Biochemist: A phenylalanine on a loop stands out at this site, among helices bearing arginines and tyrosines. The target is a HEPN domain-containing protein from a candidate division KSB1 bacterium, possibly just one domain of it.

Target: MTRKQKEVVGHRLARARETLAAAKVLEDRHFHFSAINRLYYACFYAVTALLASQGLASSKHSGVLALFNRHFVKTGIVSKRLGKFFGDLFDTRHEGDYTDFATFTSEELTELHESAVNFVEEISRIIAAKSR

Starting minibinder: QKKKRKLLRKLQKAFEQDLADAVELLKRSDDKEDKEVVFIILEDAVDEFLDELEDNDFEVDEEVVKKLYDKLQEILKKFNQ

This is the structural model for those sequences.
């Protein structure tokens, strides 16, 4: 990676981690919609960091998803399970009704948060491995 | 046209819900940790909404941006008294 790519990647990963922390506070205070919305953006920022690490970008959320699937999930660099996780989260965020988000149990939200943390950690590990 | 209008309403609702949650969190708590989260939500929600509008080819001008940031500042002043 170039110096400029490293700066963008680092910034996006830091933002992803900050957003996960904010999501946890919202979850603990029972703000289910905002917590889920923060979890989506945390994963989104991590995916944009992964794209940037390979010189890829899109100005559209659907383009980010498409590039992620084509270049990382289809190739096996990112597991199919992680690919499905982000795709489902994307669809829930963009297709769902926010009243549906309000019906998430605290247990369901905790599981979603843990999955988002794991997703961001795995994306970070993949970025680090490819930068050697 | 109908698909684009539906998306706009969804994006607006998401933005408005983020702000409502932030305001409610402020009303319930004087906790420093909760205030820090509110600042993160408020700063990010405006930027994210504007980014999604541009990402989906909705027109965004300086007047809209100013209105959104003015609304943000009004909320912050109300709870810093």
């Amino acid at each position: 990676m170039t110096r400029k790519q490293k700066e963008v990647v680092g910034h996006r990963l830091a933002r992803a981690r900050e957003t996960l922390a904010a999501a946890k506070v919202l979850e603990d205070r029972h703000f289910h919609f905002s917590a889920i919305n923060r979890l989506y953006y945390a994963c989104f920022y991590a995916v944009t960091a992964l794209l940037a690490s390979q010189g890829l970008a899109s100005s559209k959320h659907s383009g980010v998803l498409a590039l992620f699937n084509r270049h990382f999930v289809k190739t096996g660099i990112v597991s199919k399970r992680l690919g499905k996780f982000f795709g489902d989260l994307f669809d829930t965020r963009h297709e769902g009704d926010y009243t549906d988000f309000a019906t998430f149990t605290s247990e369901e939200l905790t599981e979603l948060h843990e999955s988002a943390v794991n997703f961001v950690e795995e994306i970070s590990r993949i970025i680090a491995a490819k930068s050697r | 046209q109908k698909k684009k209008r539906k998306l706009l309403r969804k994006l607006q609702k998401a933005f408005e819900q983020d702000l409502a949650d932030a305001v409610e969190l402020l009303k319930r708590s004087d906790d420093k940790e909760d205030k820090e989260v509110v600042f993160i939500i408020l700063e990010d929600a405006v930027d994210e909404f504007l980014d999604e509008l541009e990402d989906n080819d909705f027109e965004v001008d300086e007047e809209v941006v100013k209105k959104l940031y003015d609304k943000l500042q009004e909320i912050l002043k109300k709870f810093n008294q």

How do they meet?

Structural biologist: The binder's first helix lies against target Phe31, Phe33 and Ser34, while its second runs from target Val25 and Leu26 past Tyr41 to Lys60. All structures and outcomes here are computed, not measured, by comparing modelled interfaces. Every edit is in the binder, and each mutant is judged against the reference, the best design so far.

Biochemist: What about aspartate 21 to glutamate, glutamate 24 to leucine and arginine 28 to glutamate?

Structural biologist: This mutant is predicted to bind worse. All three original residues touch target Phe31, and Asp21 also hydrogen-bonds to target Ser34. The mutant cannot be placed reliably, so its contacts offer no explanation.

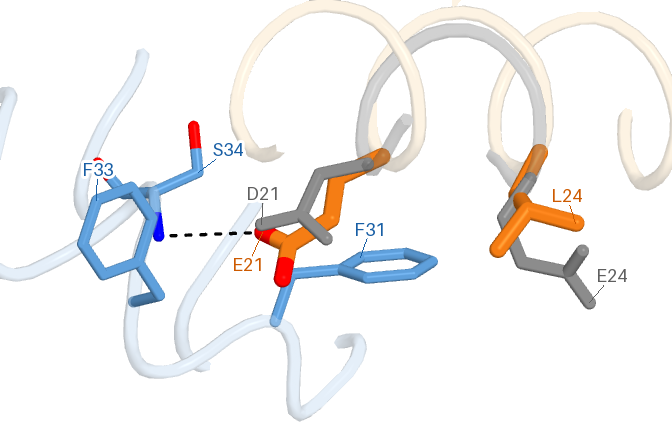
Aspartate 21 to glutamate and glutamate 24 to leucine near target Phe31, Phe33 and Ser34, with old side chains gray, new ones orange and target residues blue. Dashes in these pictures mark polar contacts in a single prediction; the text follows the consensus of the predictions, so the two can differ.

Biochemist: Glutamate 48 to phenylalanine, with aspartate 55 to glutamate?

Structural biologist: Predicted binding is better, making this the reference. Position 48 gives up a hydrogen bond to target Tyr45 but now packs against His61 as well as Tyr41, plausibly good company for an aromatic ring. The longer Glu55 stays against target Lys60 and adds hydrogen bonds to Ser62 and the His61 backbone. Either edit could be responsible.

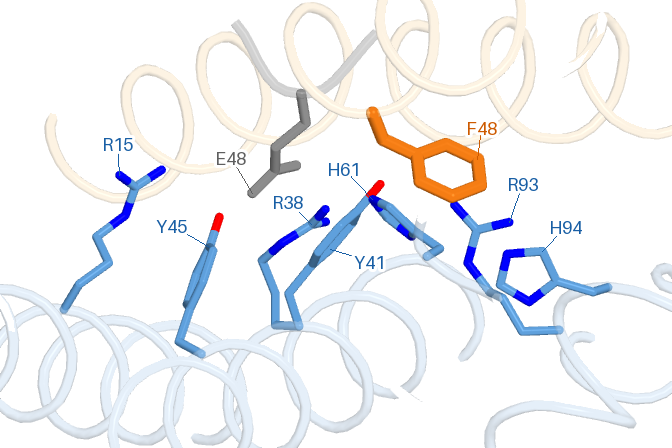
Glutamate 48 to phenylalanine among target Tyr41, Tyr45 and His61.

Biochemist: Aspartate 21 to glutamine and glutamate 24 to glutamine?

Structural biologist: The pair is predicted to bind worse. Gln21 still touches target Phe31 but loses the hydrogen bonds to Ser34, and Gln24 leaves Phe31. The binder shifts, breaking the salt bridge from its Asp18 to target Arg38. Perhaps Asp21 holds the first helix in register.

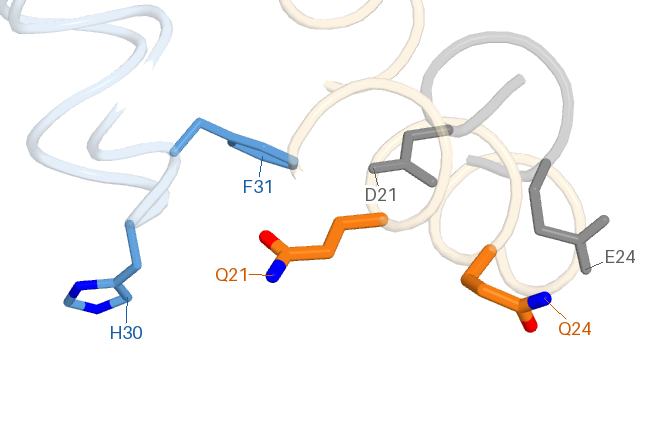
Aspartate 21 to glutamine and glutamate 24 to glutamine near target His30 and Phe31, with the old binder laid onto the new pose.

Biochemist: How do arginine 28 to tyrosine and isoleucine 41 to threonine fare?

Structural biologist: They are predicted to bind far worse. Arg28 hydrogen-bonds to the backbone of target Arg29 and rests on Phe31, whereas tyrosine only grazes Arg29. Ile41 packs against target Leu26 and Arg38, which the smaller, polar threonine hardly reaches. Both losses may matter.

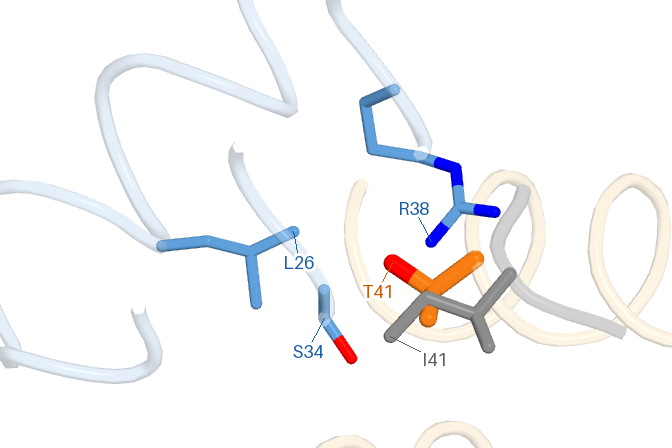
Isoleucine 41 to threonine beside target Leu26, Ser34 and Arg38.

Biochemist: Alanine 14 to histidine, glutamine 17 to isoleucine and isoleucine 40 to methionine?

Structural biologist: Much worse binding is predicted. His14 adds target Phe33 to its Tyr98 contact, and position 17 stays on Phe33. Met40 trades target Glu18 and Ala22 for Val25. Meanwhile binder Asp18 loses target Asn37 and Arg38, so the new packing may come at the expense of polar anchors.

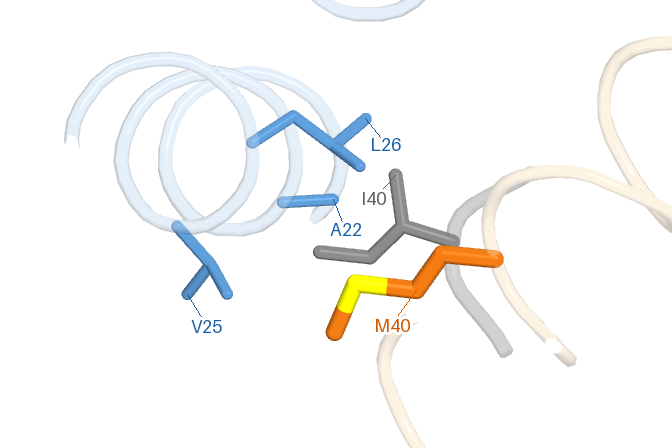
Isoleucine 40 to methionine near target Ala22, Val25 and Leu26, with the old binder laid onto the new pose.

Biochemist: And alanine 14 to aspartate with aspartate 44 to leucine?

Structural biologist: That is predicted to bind worse. Position 14 moves from target Tyr98 to Phe33. Asp44 forms salt bridges with target Arg15 and Arg38 and a hydrogen bond with Tyr45, while leucine merely packs on Arg38. Leaving those arginines without their acid is a likely cost.

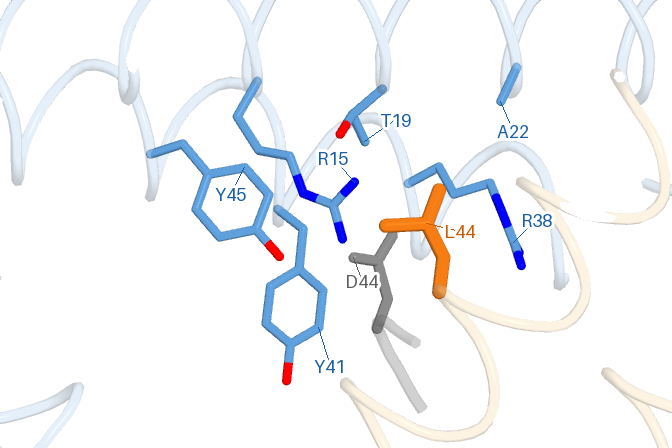
Aspartate 44 to leucine among target Arg15, Arg38, Tyr41 and Tyr45.

Biochemist: Suppose we pair alanine 14 to histidine with aspartate 21 to glutamate.

Structural biologist: The prediction is worse binding. Glu21 preserves the aspartate's contacts with target Phe31 and Ser34, and His14 exchanges Tyr98 for Phe33. Binder Asp18 loses its hydrogen bond to target Asn37, and binder Glu33 its salt bridge to target Arg29, but the contacts don't reveal which edit is the cause.

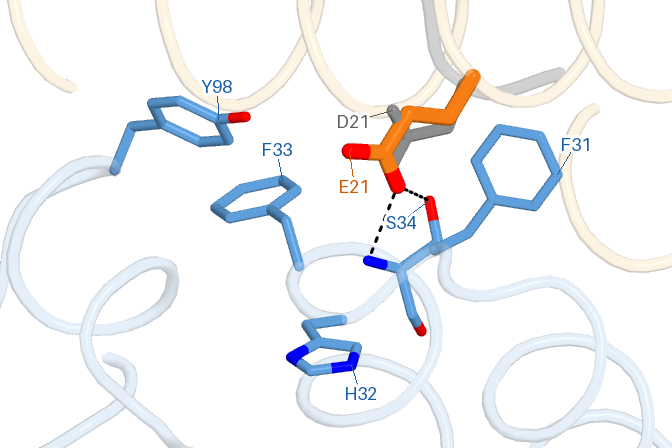
Aspartate 21 to glutamate beside target Phe31, Phe33 and Ser34.

Biochemist: Aspartate 21 to alanine, plus isoleucine 41 to leucine?

Structural biologist: This one is predicted to bind worse. Alanine still touches target Phe31 but has no side-chain oxygen to offer Ser34. Leucine keeps target Leu26 and loses Arg38, perhaps because it branches differently.

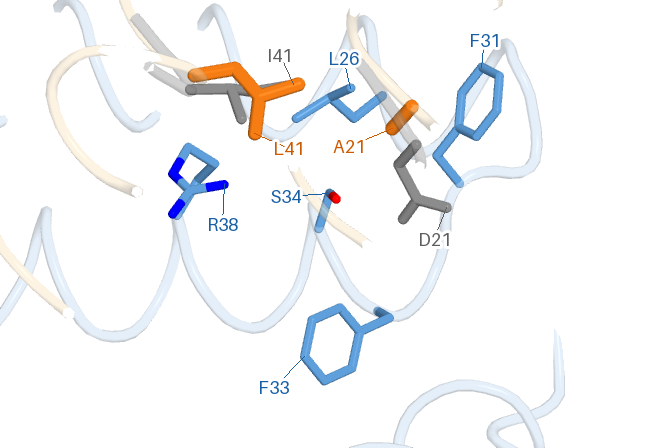
Aspartate 21 to alanine and isoleucine 41 to leucine near target Leu26, Phe31, Ser34 and Arg38.

Biochemist: What comes of aspartate 18 to glutamate, glutamate 24 to glutamine and aspartate 34 to alanine?

Structural biologist: Together they are predicted to bind better, and all three enter the reference. Binder Glu18 keeps the bonds to target Ser34, Asn37 and Arg38, and its longer chain adds packing on Phe33 and Asn37. Gln24 stays on target Phe31, while Ala34 gives up a salt bridge to target Arg29. The added packing is a plausible source of the gain, though it isn't isolated.

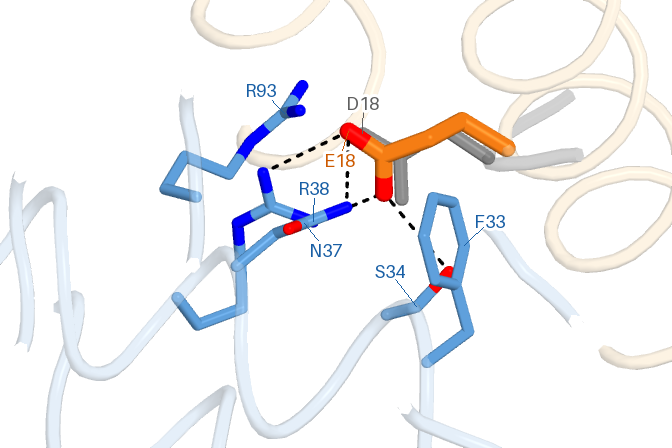
Aspartate 18 to glutamate among target Phe33, Ser34, Asn37 and Arg38.

Biochemist: Aspartate 44 to glutamate, with phenylalanine 58 to isoleucine?

Structural biologist: Better binding is predicted, so the reference takes both. Glu44 retains the salt bridges to target Arg15 and Arg38, gains a hydrogen bond to Thr19 and packs on Tyr45. Loop position 58 has no lasting target contact either way, which suggests the acid's extra reach is what helps.

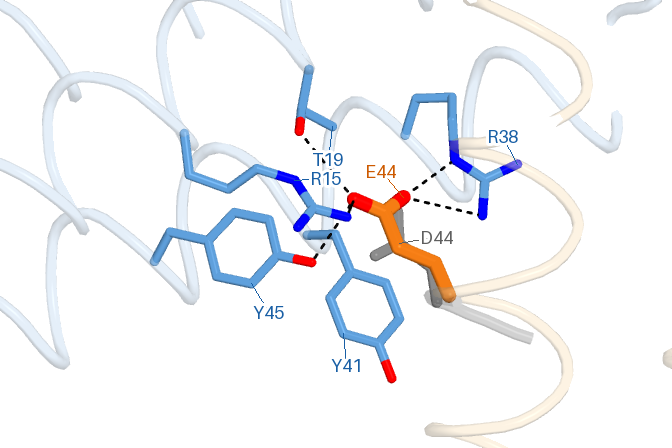
Aspartate 44 to glutamate among target Arg15, Thr19, Arg38 and Tyr45.

Biochemist: Isoleucine 41 to valine and glutamate 54 to isoleucine?

Structural biologist: Predicted binding is about the same, and the reference stands. Valine, nonpolar and branched like isoleucine, still packs on target Leu26 and Arg38. Position 54 goes from no stable contact to just brushing target Ser59 and Lys60.

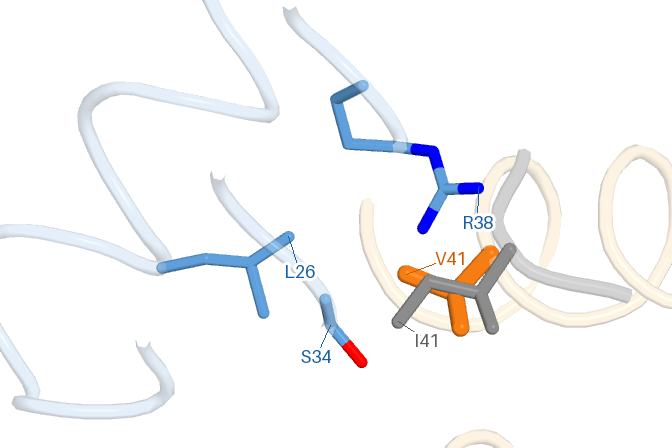
Isoleucine 41 to valine beside target Leu26, Ser34 and Arg38.

Biochemist: What about aspartate 21 to glutamine with serine 29 to threonine?

Structural biologist: The mutant is predicted to bind far worse. Gln21 keeps target Phe31 but loses Ser34, and Thr29 lacks the serine's hydrogen bond to target Arg29. The binder settles differently, taking its Gln17 off target Phe33 and its Glu18 off target Asn37.

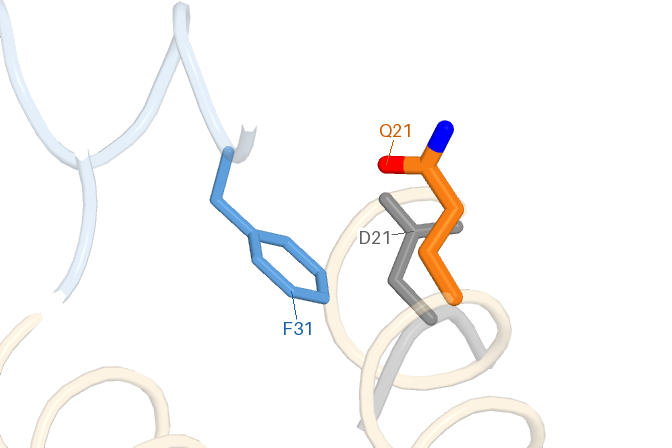
Aspartate 21 to glutamine at target Phe31, with the old binder laid onto the new pose.

Biochemist: And aspartate 21 to glutamine with isoleucine 41 to valine?

Structural biologist: Again, far worse binding is predicted. Gln21 loses target Ser34, the binder moves, and Val41 only skims target Leu26, Phe31 and Ser34. Since valine was tolerated earlier, the glutamine is the likelier cause.

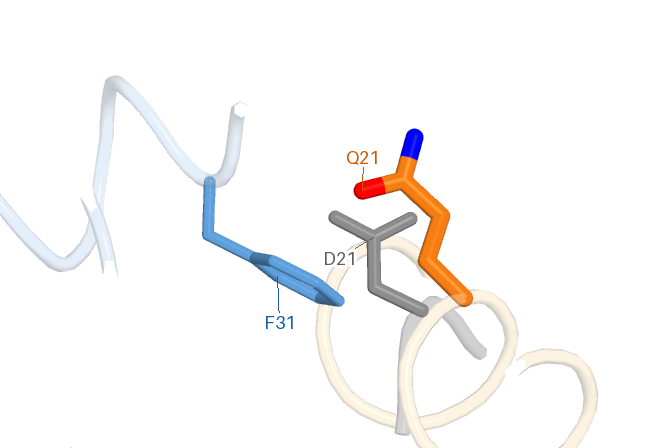
Aspartate 21 to glutamine beside target Phe31, with the old binder laid onto the new pose.

Biochemist: Alanine 14 to tyrosine and phenylalanine 48 to glutamate?

Structural biologist: These are predicted to bind much worse. Tyr14 reaches beyond target Phe33 to Arg93, Gly96, Asp97 and Phe101. Glu48 gains a salt bridge to target Arg38 and a hydrogen bond to Tyr45, but loses the ring's packing on Arg93 and His94. Binder Glu18 also loses target Ser34. New contacts evidently need not repay those they displace.

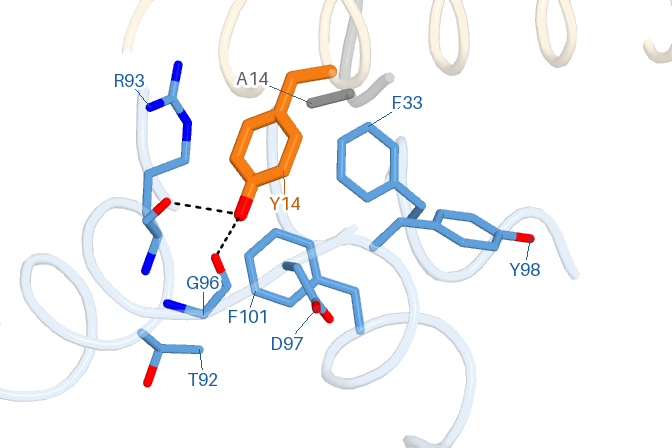
Alanine 14 to tyrosine among target Phe33, Arg93, Gly96, Asp97 and Phe101.

Biochemist: Glutamate 44 to aspartate, with phenylalanine 48 to tyrosine?

Structural biologist: They are predicted to bind worse. Asp44 keeps its salt bridges but loses the hydrogen bond to target Thr19 and the packing on Tyr45. Tyr48 adds contact with target His61 and a hydrogen bond to His94. That fits a preference for the longer acid, although the tyrosine may also contribute.

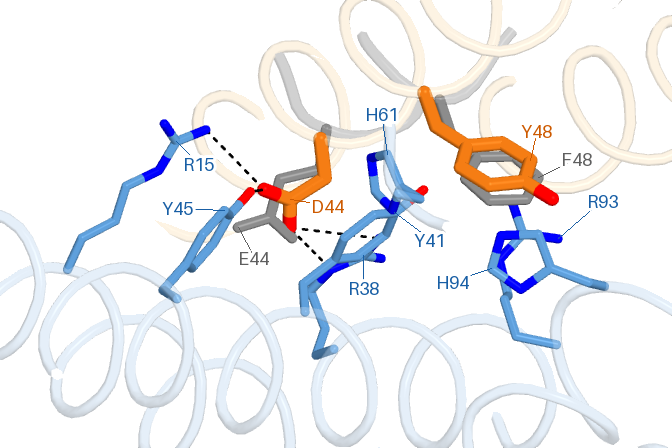
Glutamate 44 to aspartate and phenylalanine 48 to tyrosine near target Arg15, Arg38, Tyr41, Tyr45 and His94.

Biochemist: Glutamate 18 to serine, serine 29 to proline and glutamate 44 to tryptophan?

Structural biologist: Predicted binding is far worse. Ser18 loses all the glutamate's steady contacts, Pro29 drops the hydrogen bond to target Arg29, and Trp44 only packs on target Asn37 and Arg38. Removing both acids that pair with Arg38 probably weighs heavily.

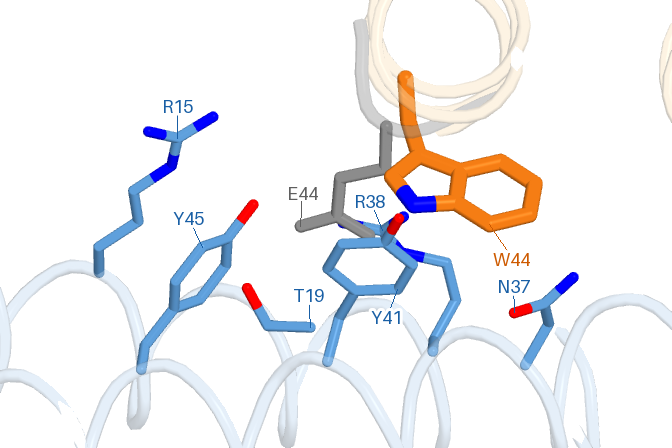
Glutamate 44 to tryptophan among target Arg15, Asn37, Arg38 and Tyr45.

Biochemist: Arginine 5 to glutamate, alanine 14 to histidine and aspartate 21 to glutamine?

Structural biologist: This combination is predicted to bind far worse. Position 5 has no stable target contact before or after, and position 14 stays on target Phe33. Gln21 once more loses target Ser34, the likeliest explanation, and binder Phe48 stops packing on target Tyr41.

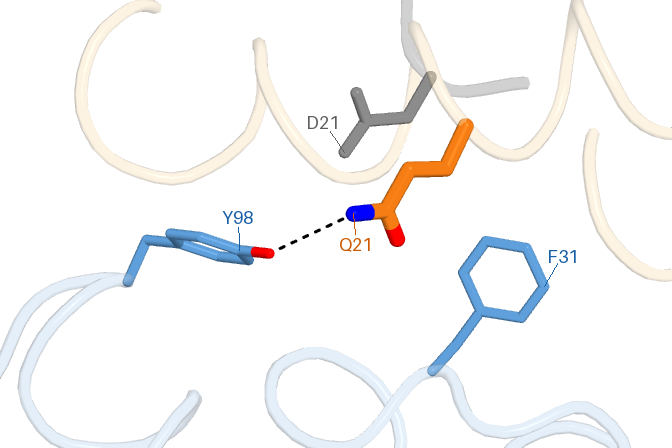
Aspartate 21 to glutamine near target Phe31 and Tyr98, with the old binder laid onto the new pose.

Biochemist: Which design is best overall?

Structural biologist: The reference carrying Glu18, Gln24, Ala34, Glu44, Phe48, Glu55 and Ile58. It is predicted to bind far better than the start, with a confidently modelled interface.

Final design: QKKKRKLLRKLQKAFEQELADAVQLLKRSDDKEAKEVVFIILEEAVDFFLDELEENDIEVDEEVVKKLYDKLQEILKKFNQ

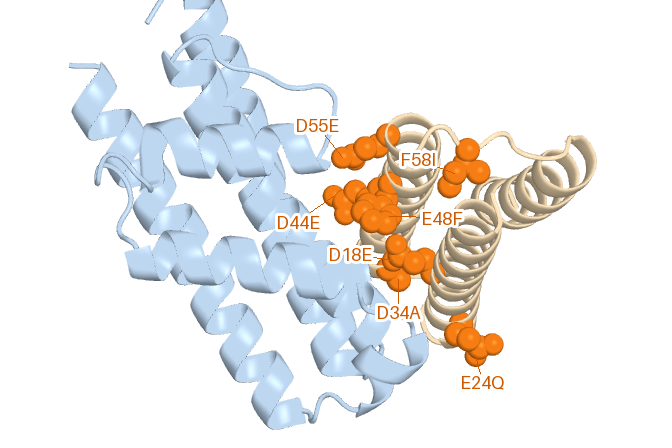
The final complex, with the target pale blue, the binder pale orange and side chains that differ from the start as orange spheres.

Biochemist: So what does this target want?

Structural biologist: The predictions favor acids of the appropriate length: glutamate at binder position 18 for target Ser34, Asn37 and Arg38, glutamate at 44 for target Arg15, Thr19, Arg38 and Tyr45, and the shorter aspartate at 21 for target Ser34. They favor phenylalanine at 48 against target Tyr41, Arg93 and His94, and isoleucine or valine at 41 against target Leu26. Binder Ser29 and Glu55 add hydrogen bonds to target Arg29 and Ser62, respectively.

Since edits always come in groups, individual preferences remain inferences. Still, the predictions argue against replacing Asp21, especially with glutamine, removing the acids at 18 and 44, making position 41 polar, or enlarging Ala14.